Biochemist: The target is a class II glutamine amidotransferase from an Actinomycetota bacterium, possibly just one domain: MCRLMAFASLTETTLPSFVGKEFPEFVELSKAHRDGWGLALASREGARVTKTSQSAAESPSFTDTVFSQTSSAGLLHFRWASPGLEVTDKNSHPFHYGDIAMIHNGAVTPYESLVPRIDSELLTLRNGDTDSELYFLFVLTMIHRSNFLDGVRAAIRTIKSEFDYSSINSMFFNNDYLVVVSEHNLNRIPAEGKEDYYELRYRLTDEGIVAASSGWKQDGWKLLENHQLLIYDRKNKSHTLESI

The starting design is a 93-residue minibinder: SSEADRLLFRAREIYKVIVQSIREGATERQLEVFYRYFLRVFRKMRRLVRRLRRSGSSSSSSTRRRARRALREMRRLLREVRRLRRENRRRNR

Computed backbone of the complex, before any changes:
């Protein structure tokens, strides 16, 4: 069980500064998602990732990280590990490759069902034990065969048509885009989750976009409907919504 | 960039968020979270200044002076944060 946040901004910023007064409300979710946090930030040298198994609300390193680093795009993930899965840094989000980073909430089931669909060369990048890492490597496989946007589109369509999942809600960035995927099964909300557990919302301003999981104060944020893809073009400051 | 510079940068970023949050109508609960973040950074700076004082021969005098200046600036910011929070509480009562 996870909480997701992503941003893309026109200028370099820290994440708390870009989100503003509501940022503590999102961090409060980490009291329920105590098994770690991770941050990915865009940079000229590729995605930079910091992650730990400590709760964000209780971790001094969280504050140090989010207030010390600036970027024009990033992903923040709070985690509550499934029973039987080890809480380790290798099993934590974000996942990254080159300029690409991803965070995910949910599972593609059964575990490892995506393995046959992942290019063998990319599968060697596997470092942990989670289905989310395999989902990322499958998305990379599709990106490698095409381009970033078409690869993401193809990965989502393939999973919808050929696999079982609770959710493939995910957020990506690369040098050019921020992508938010809303795709989930409302019949597979975790027992601890509320009806809005899989909802994703976003806020657009002249300065960029922020997207996040529901479950905290988000006055004036728009709902990203289930079965939708939001594509934010970081260069053109424009966005599209696509049915998937 | 020195450790003192990095700590001062964090403190300034937190200060900016507090000021902007107050202007946007933040609740005391929202402000308390950011204030506790500021205090953590402030305590780290105090520890840095103490460490540098104790290790005098292994650190340059310019490094120690820079850390002390950073601490003084953080004290100024902390006083401002406390003043702004008191004013905000009065407006919200």

Where do they meet?

Structural biologist: Two binder helices lie across a mostly helical target surface, with nonpolar P16, F23, P24 and F67 alongside polar S17, K21, E25 and D64. These structures and binding effects are all computed predictions, with no experiments behind them.

Biochemist: Take the starting design as our template, replaced whenever a variant beats it. What about I to Y at position 14 and K to N at 44?

Structural biologist: I14, in helix 1, touches target F67; K44, in helix 2, forms a salt bridge with target D64. Predicted binding is greatly reduced, and no reliable pose emerges. Tyrosine may be too bulky here, but either change could be responsible.

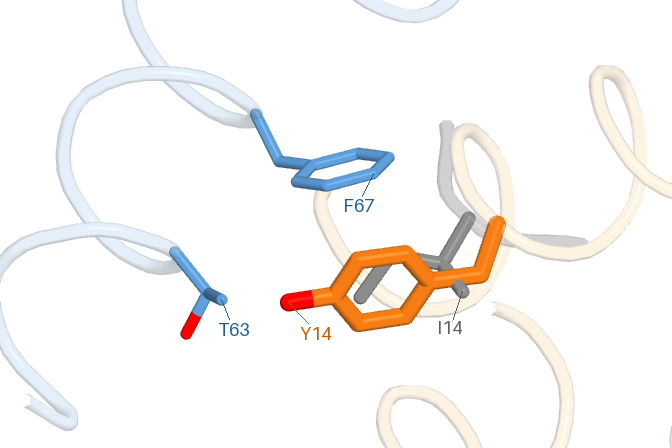
I to Y at position 14 near T63 and F67, with the old side chain gray, the new one orange and target residues blue. In every panel, a dashed line is a polar contact in that particular model; the text counts only contacts that most of the models share.

Biochemist: And E to L at position 24, with Y to K at 37?

Structural biologist: E24, late in helix 1, makes a backbone hydrogen bond to target K21; Y37, in helix 2, rests against target T63 and F67. Predicted binding is sharply reduced, leaving the binder's placement uncertain. Putting a charge beside F67 is one plausible cause.

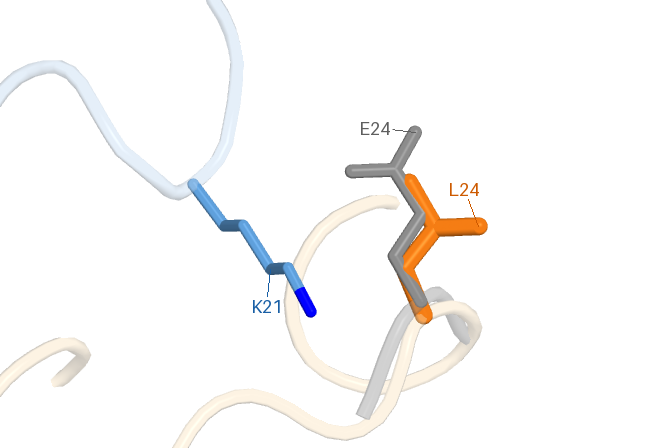
E to L at position 24 near target K21, overlaid on the template's pose.

Biochemist: How about D to E at position 5 and F to Y at 34?

Structural biologist: D5, in helix 1, has no lasting target contact; F34, in helix 2, meets target F23, P24 and F67. Predicted binding is improved, so both changes enter the template. Y34 keeps those neighbours, adds P16 and hydrogen-bonds to the G20 backbone. Since E5 stays out of contact, tyrosine's added hydroxyl is the likelier explanation.

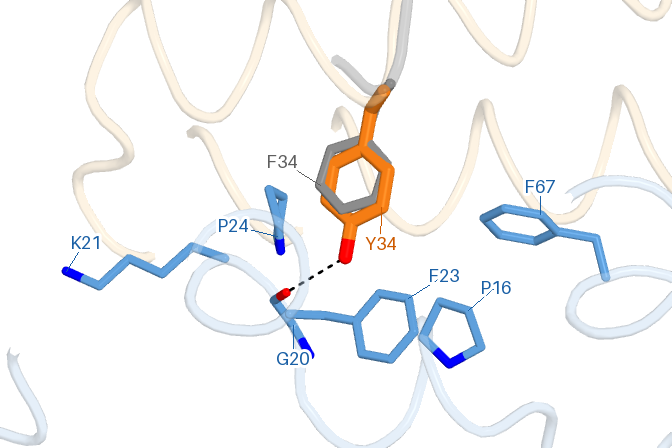
F to Y at position 34 among target P16, G20, F23, P24 and F67.

Biochemist: What does R to Y at position 10 do?

Structural biologist: R10, in helix 1, touches target D64, F67 and S68, forming a salt bridge with D64. The change reduces predicted binding. Y10 retains D64 and S68 but loses the bridge and F67, while binder E13 leaves target T14. The rigid ring may fit this spot poorly.

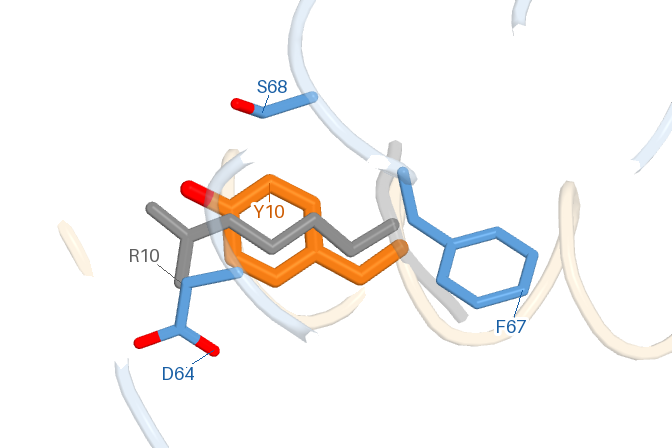
R to Y at position 10 beside target D64, F67 and S68.

Biochemist: Suppose we change F to L at position 9 and Y to A at 34?

Structural biologist: F9, in helix 1, touches target S68, and Y34 covers the nonpolar patch. Predicted binding is heavily reduced, with no dependable pose. Alanine's lack of both ring and hydroxyl probably matters most, though the changes aren't separated.

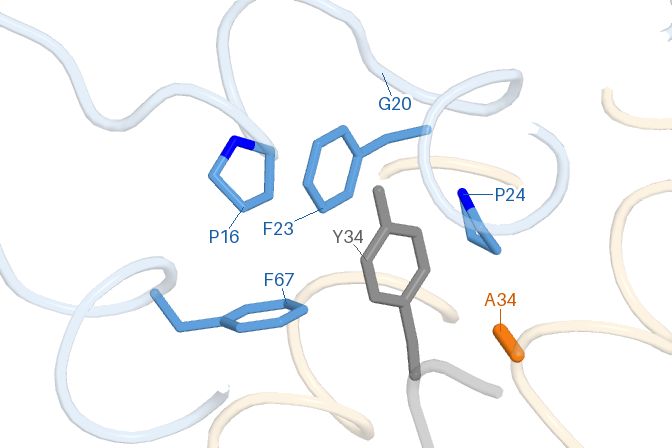
Y to A at position 34 near target P16, G20, F23, P24 and F67.

Biochemist: And R to P at position 10, plus R to I at 40?

Structural biologist: R10 pairs with target D64; R40, in helix 2, touches target P60 and hydrogen-bonds to T63. Here predicted binding is improved, and both are kept. P10 contacts F67, I40 only grazes T63, and binder R36 gains a salt bridge to target E28. Proline usually strains helices, and these contacts don't clearly explain the gain, but R10's bridge appears dispensable.

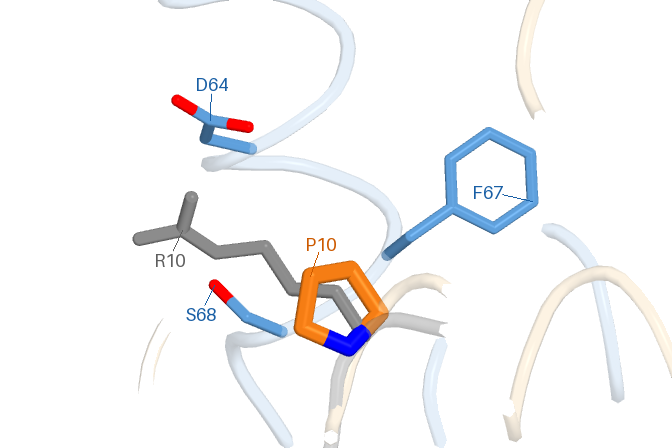
R to P at position 10 beside target D64, F67 and S68.

Biochemist: What about Y to F at position 37?

Structural biologist: Y37 lies against target T63 and F67. Removing its hydroxyl improves predicted binding, so F37 joins the template. It keeps both contacts and adds target V27 and F62, suggesting that a wholly nonpolar ring settles better into this hydrophobic spot.

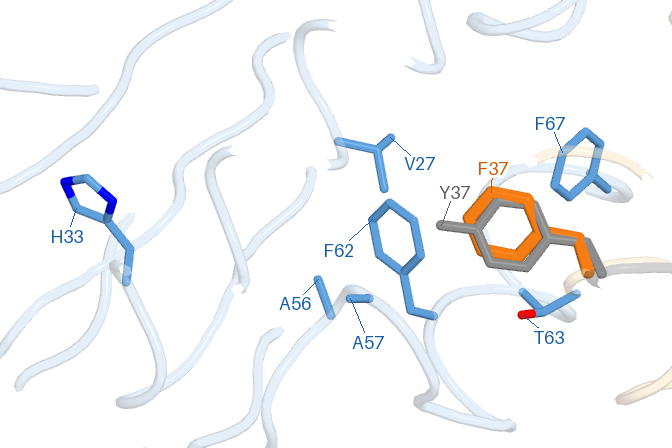
Y to F at position 37 among target V27, F62, T63 and F67.

Biochemist: Now I to V at position 14, V to H at 17 and K to H at 44?

Structural biologist: I14 touches target F67, V17 in helix 1 touches P16 and S17, and K44 meets P60 and D64. Together they greatly reduce predicted binding. V14 keeps F67, H17 reaches F67 and hydrogen-bonds to S17, and H44 retains only P60. Binder P10 loses F67 and E13 loses T14, so histidine's bulk at 17 may displace helix 1.

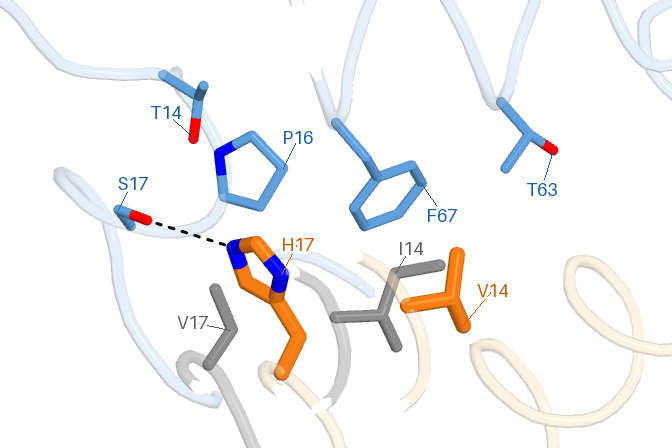
V to H at position 17 and I to V at 14 near target P16, S17 and F67.

Biochemist: How do E to N at position 13 and V to F at 41 fare?

Structural biologist: E13, in helix 1, hydrogen-bonds to target T14 and S17 and touches F67; V41, in helix 2, brushes T63 and D64. Predicted binding is much reduced. N13 bonds to the F67 backbone instead, F41 presses on T63 and D64, and binder F37 and R36 lose F62 and E28 respectively. Asparagine may be too short, or phenylalanine too large.

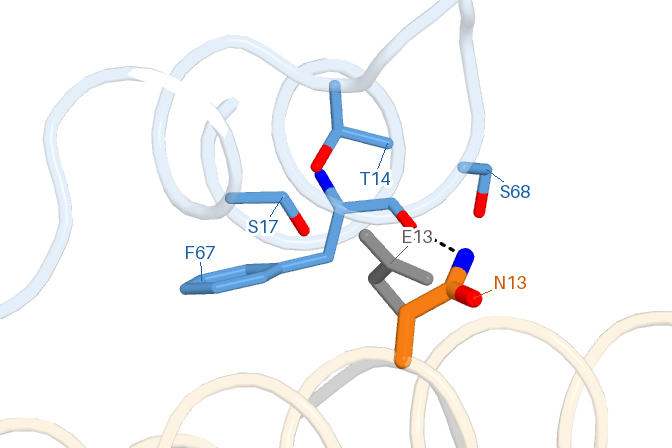
E to N at position 13 near target T14, S17, F67 and S68.

Biochemist: And I to M at position 14?

Structural biologist: I14's partner is target F67. With methionine, predicted binding is reduced. M14 keeps F67 and adds T63, so the contacts don't explain it; perhaps a flexible chain fits less snugly than branched isoleucine.

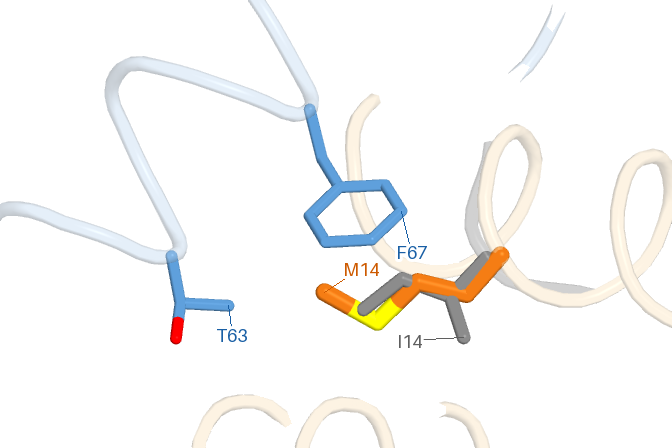
I to M at position 14 beside target T63 and F67.

Biochemist: What about V to K at position 17 with E to D at 24?

Structural biologist: V17 sits against target P16 and S17, and E24 hydrogen-bonds with K21. Predicted binding is strongly reduced, and the pose is too uncertain to read. Lysine may be awkward beside P16, or aspartate may lack reach.

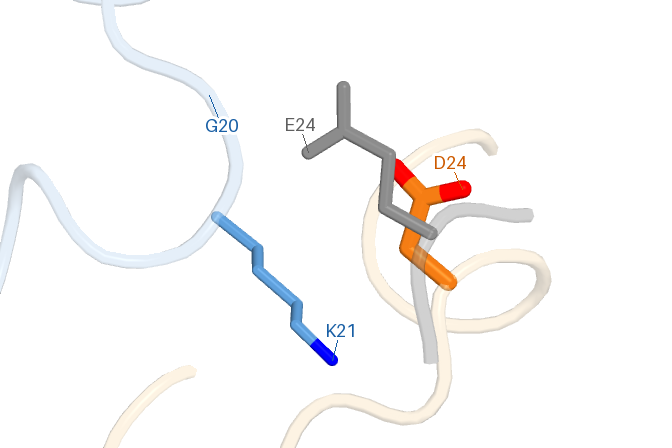
E to D at position 24 near target G20 and K21.

Biochemist: Then A to G at position 26 and Q to H at 30?

Structural biologist: A26, in the connecting loop, touches target K21; Q30, in helix 2, touches K21 and P24 and hydrogen-bonds to E25. The pair reduces predicted binding by a wide margin. G26 hardly reaches K21, while H30 bonds to E25 and the K21 backbone. Glycine may loosen the loop, but the cause is unclear.

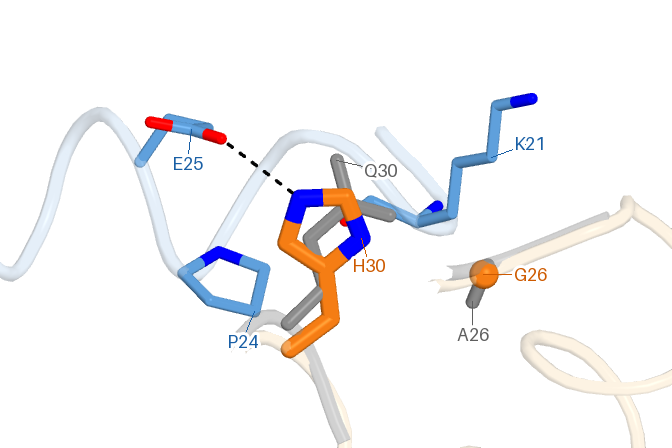
Q to H at position 30 and A to G at 26 near target K21, P24 and E25.

Biochemist: And E to F at position 13, with K to E at 44?

Structural biologist: E13 hydrogen-bonds to target T14 and S17; K44 pairs with D64. Predicted binding is greatly reduced. F13 touches T14 and F67 without hydrogen bonding, E44 keeps only P60, and binder P10 and V17 lose F67 and S17 respectively. The ring may disturb how helix 1 sits.

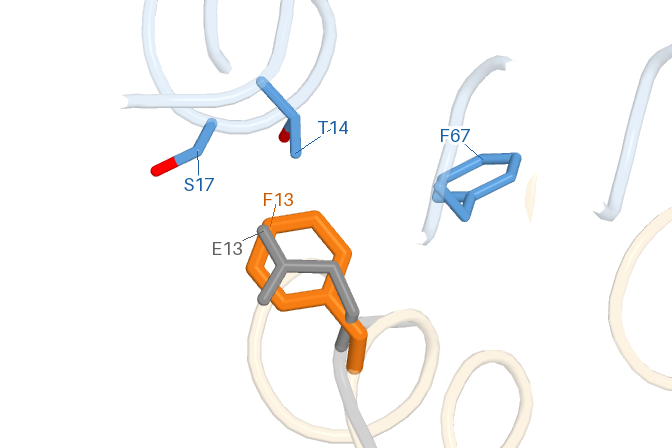
E to F at position 13 near target T14, S17 and F67.

Biochemist: What about F to T at position 9, K to R at 16 and K to E at 44?

Structural biologist: F9 touches target S68, K16 in helix 1 skims S17, and K44 pairs with D64. This variant improves predicted binding and becomes the template. T9 keeps S68, R16 has no persistent contact, and E44 keeps P60. Binder Q20 takes over E13's hydrogen bond to S17. No single change earns the credit, but E44 is tolerated here, casting suspicion on F13 in the previous variant.

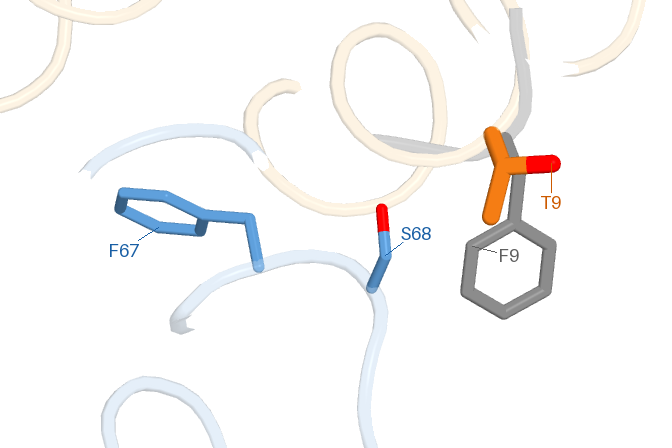
F to T at position 9 beside target F67 and S68.

Biochemist: And E to Q at position 24?

Structural biologist: E24 touches target K21 and makes backbone hydrogen bonds with it. Predicted binding is essentially unchanged, so E24 stays. Q24 preserves those contacts, suggesting the negative charge matters little.

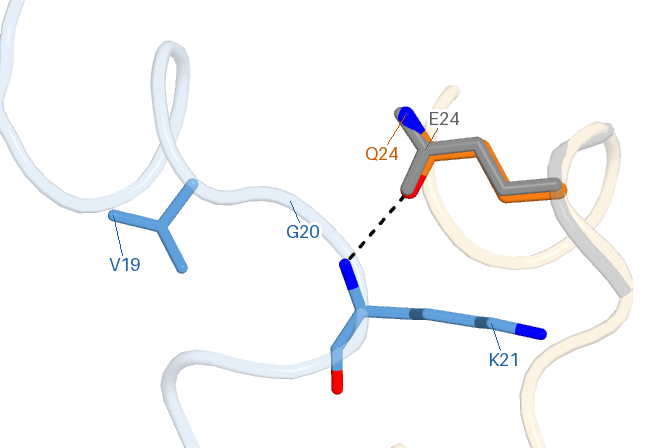
E to Q at position 24 near target V19, G20 and K21.

Biochemist: How about P to G at position 10 and E to Y at 13?

Structural biologist: Both residues touch target F67, and E13 hydrogen-bonds to T14. Predicted binding is sharply reduced. G10 loses contact, while Y13 touches T14, F67 and S68 without that bond. Binder V17 and Q20 also lose S17, hinting again that a ring at 13 unseats helix 1, though glycine may contribute.

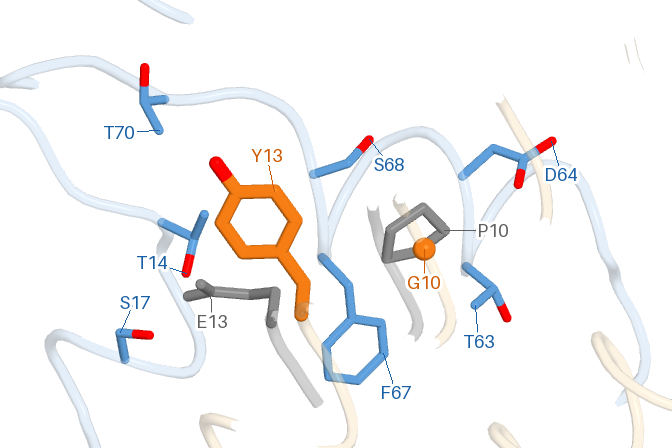
E to Y at position 13 and P to G at 10 near target T14, F67 and S68.

Biochemist: Which design comes out best overall?

Structural biologist: The template carrying E5, T9, P10, R16, Y34, F37, I40 and E44. Its modelled interface is confident, and predicted binding is greatly improved over the start: SSEAERLLTPAREIYRVIVQSIREGATERQLEVYYRFFLIVFREMRRLVRRLRRSGSSSSSSTRRRARRALREMRRLLREVRRLRRENRRRNR

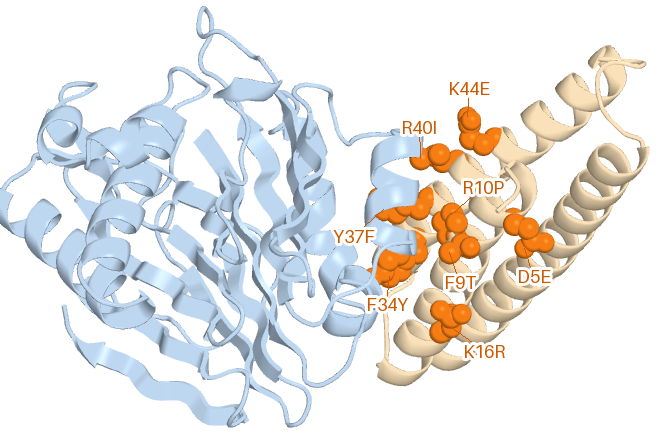
The final complex, with the target pale blue, the binder pale orange and side chains differing from the start as orange spheres.

Biochemist: So what does this target want from a binder?

Structural biologist: The predictions favor nonpolar packing around target F67, from binder P10, I14, Y34 and F37, with compact V17 against P16. The two rings differ: position 34 appears to suit a hydroxyl that reaches the G20 backbone, while 37 does better without one.

Around that core, binder E13 and Q20 hydrogen-bond to target T14 and S17, glutamate or glutamine at 24 and A26 meet K21, Q30 bonds to E25, and R36 pairs with E28. A salt bridge to D64 seems optional.

The predictions argue against tyrosine at 10 and methionine at 14. More tentatively, since these came with other changes, avoid replacing E13, enlarging 14, 17 or 41, shrinking 34, charging 37, or putting glycine at 10 or 26.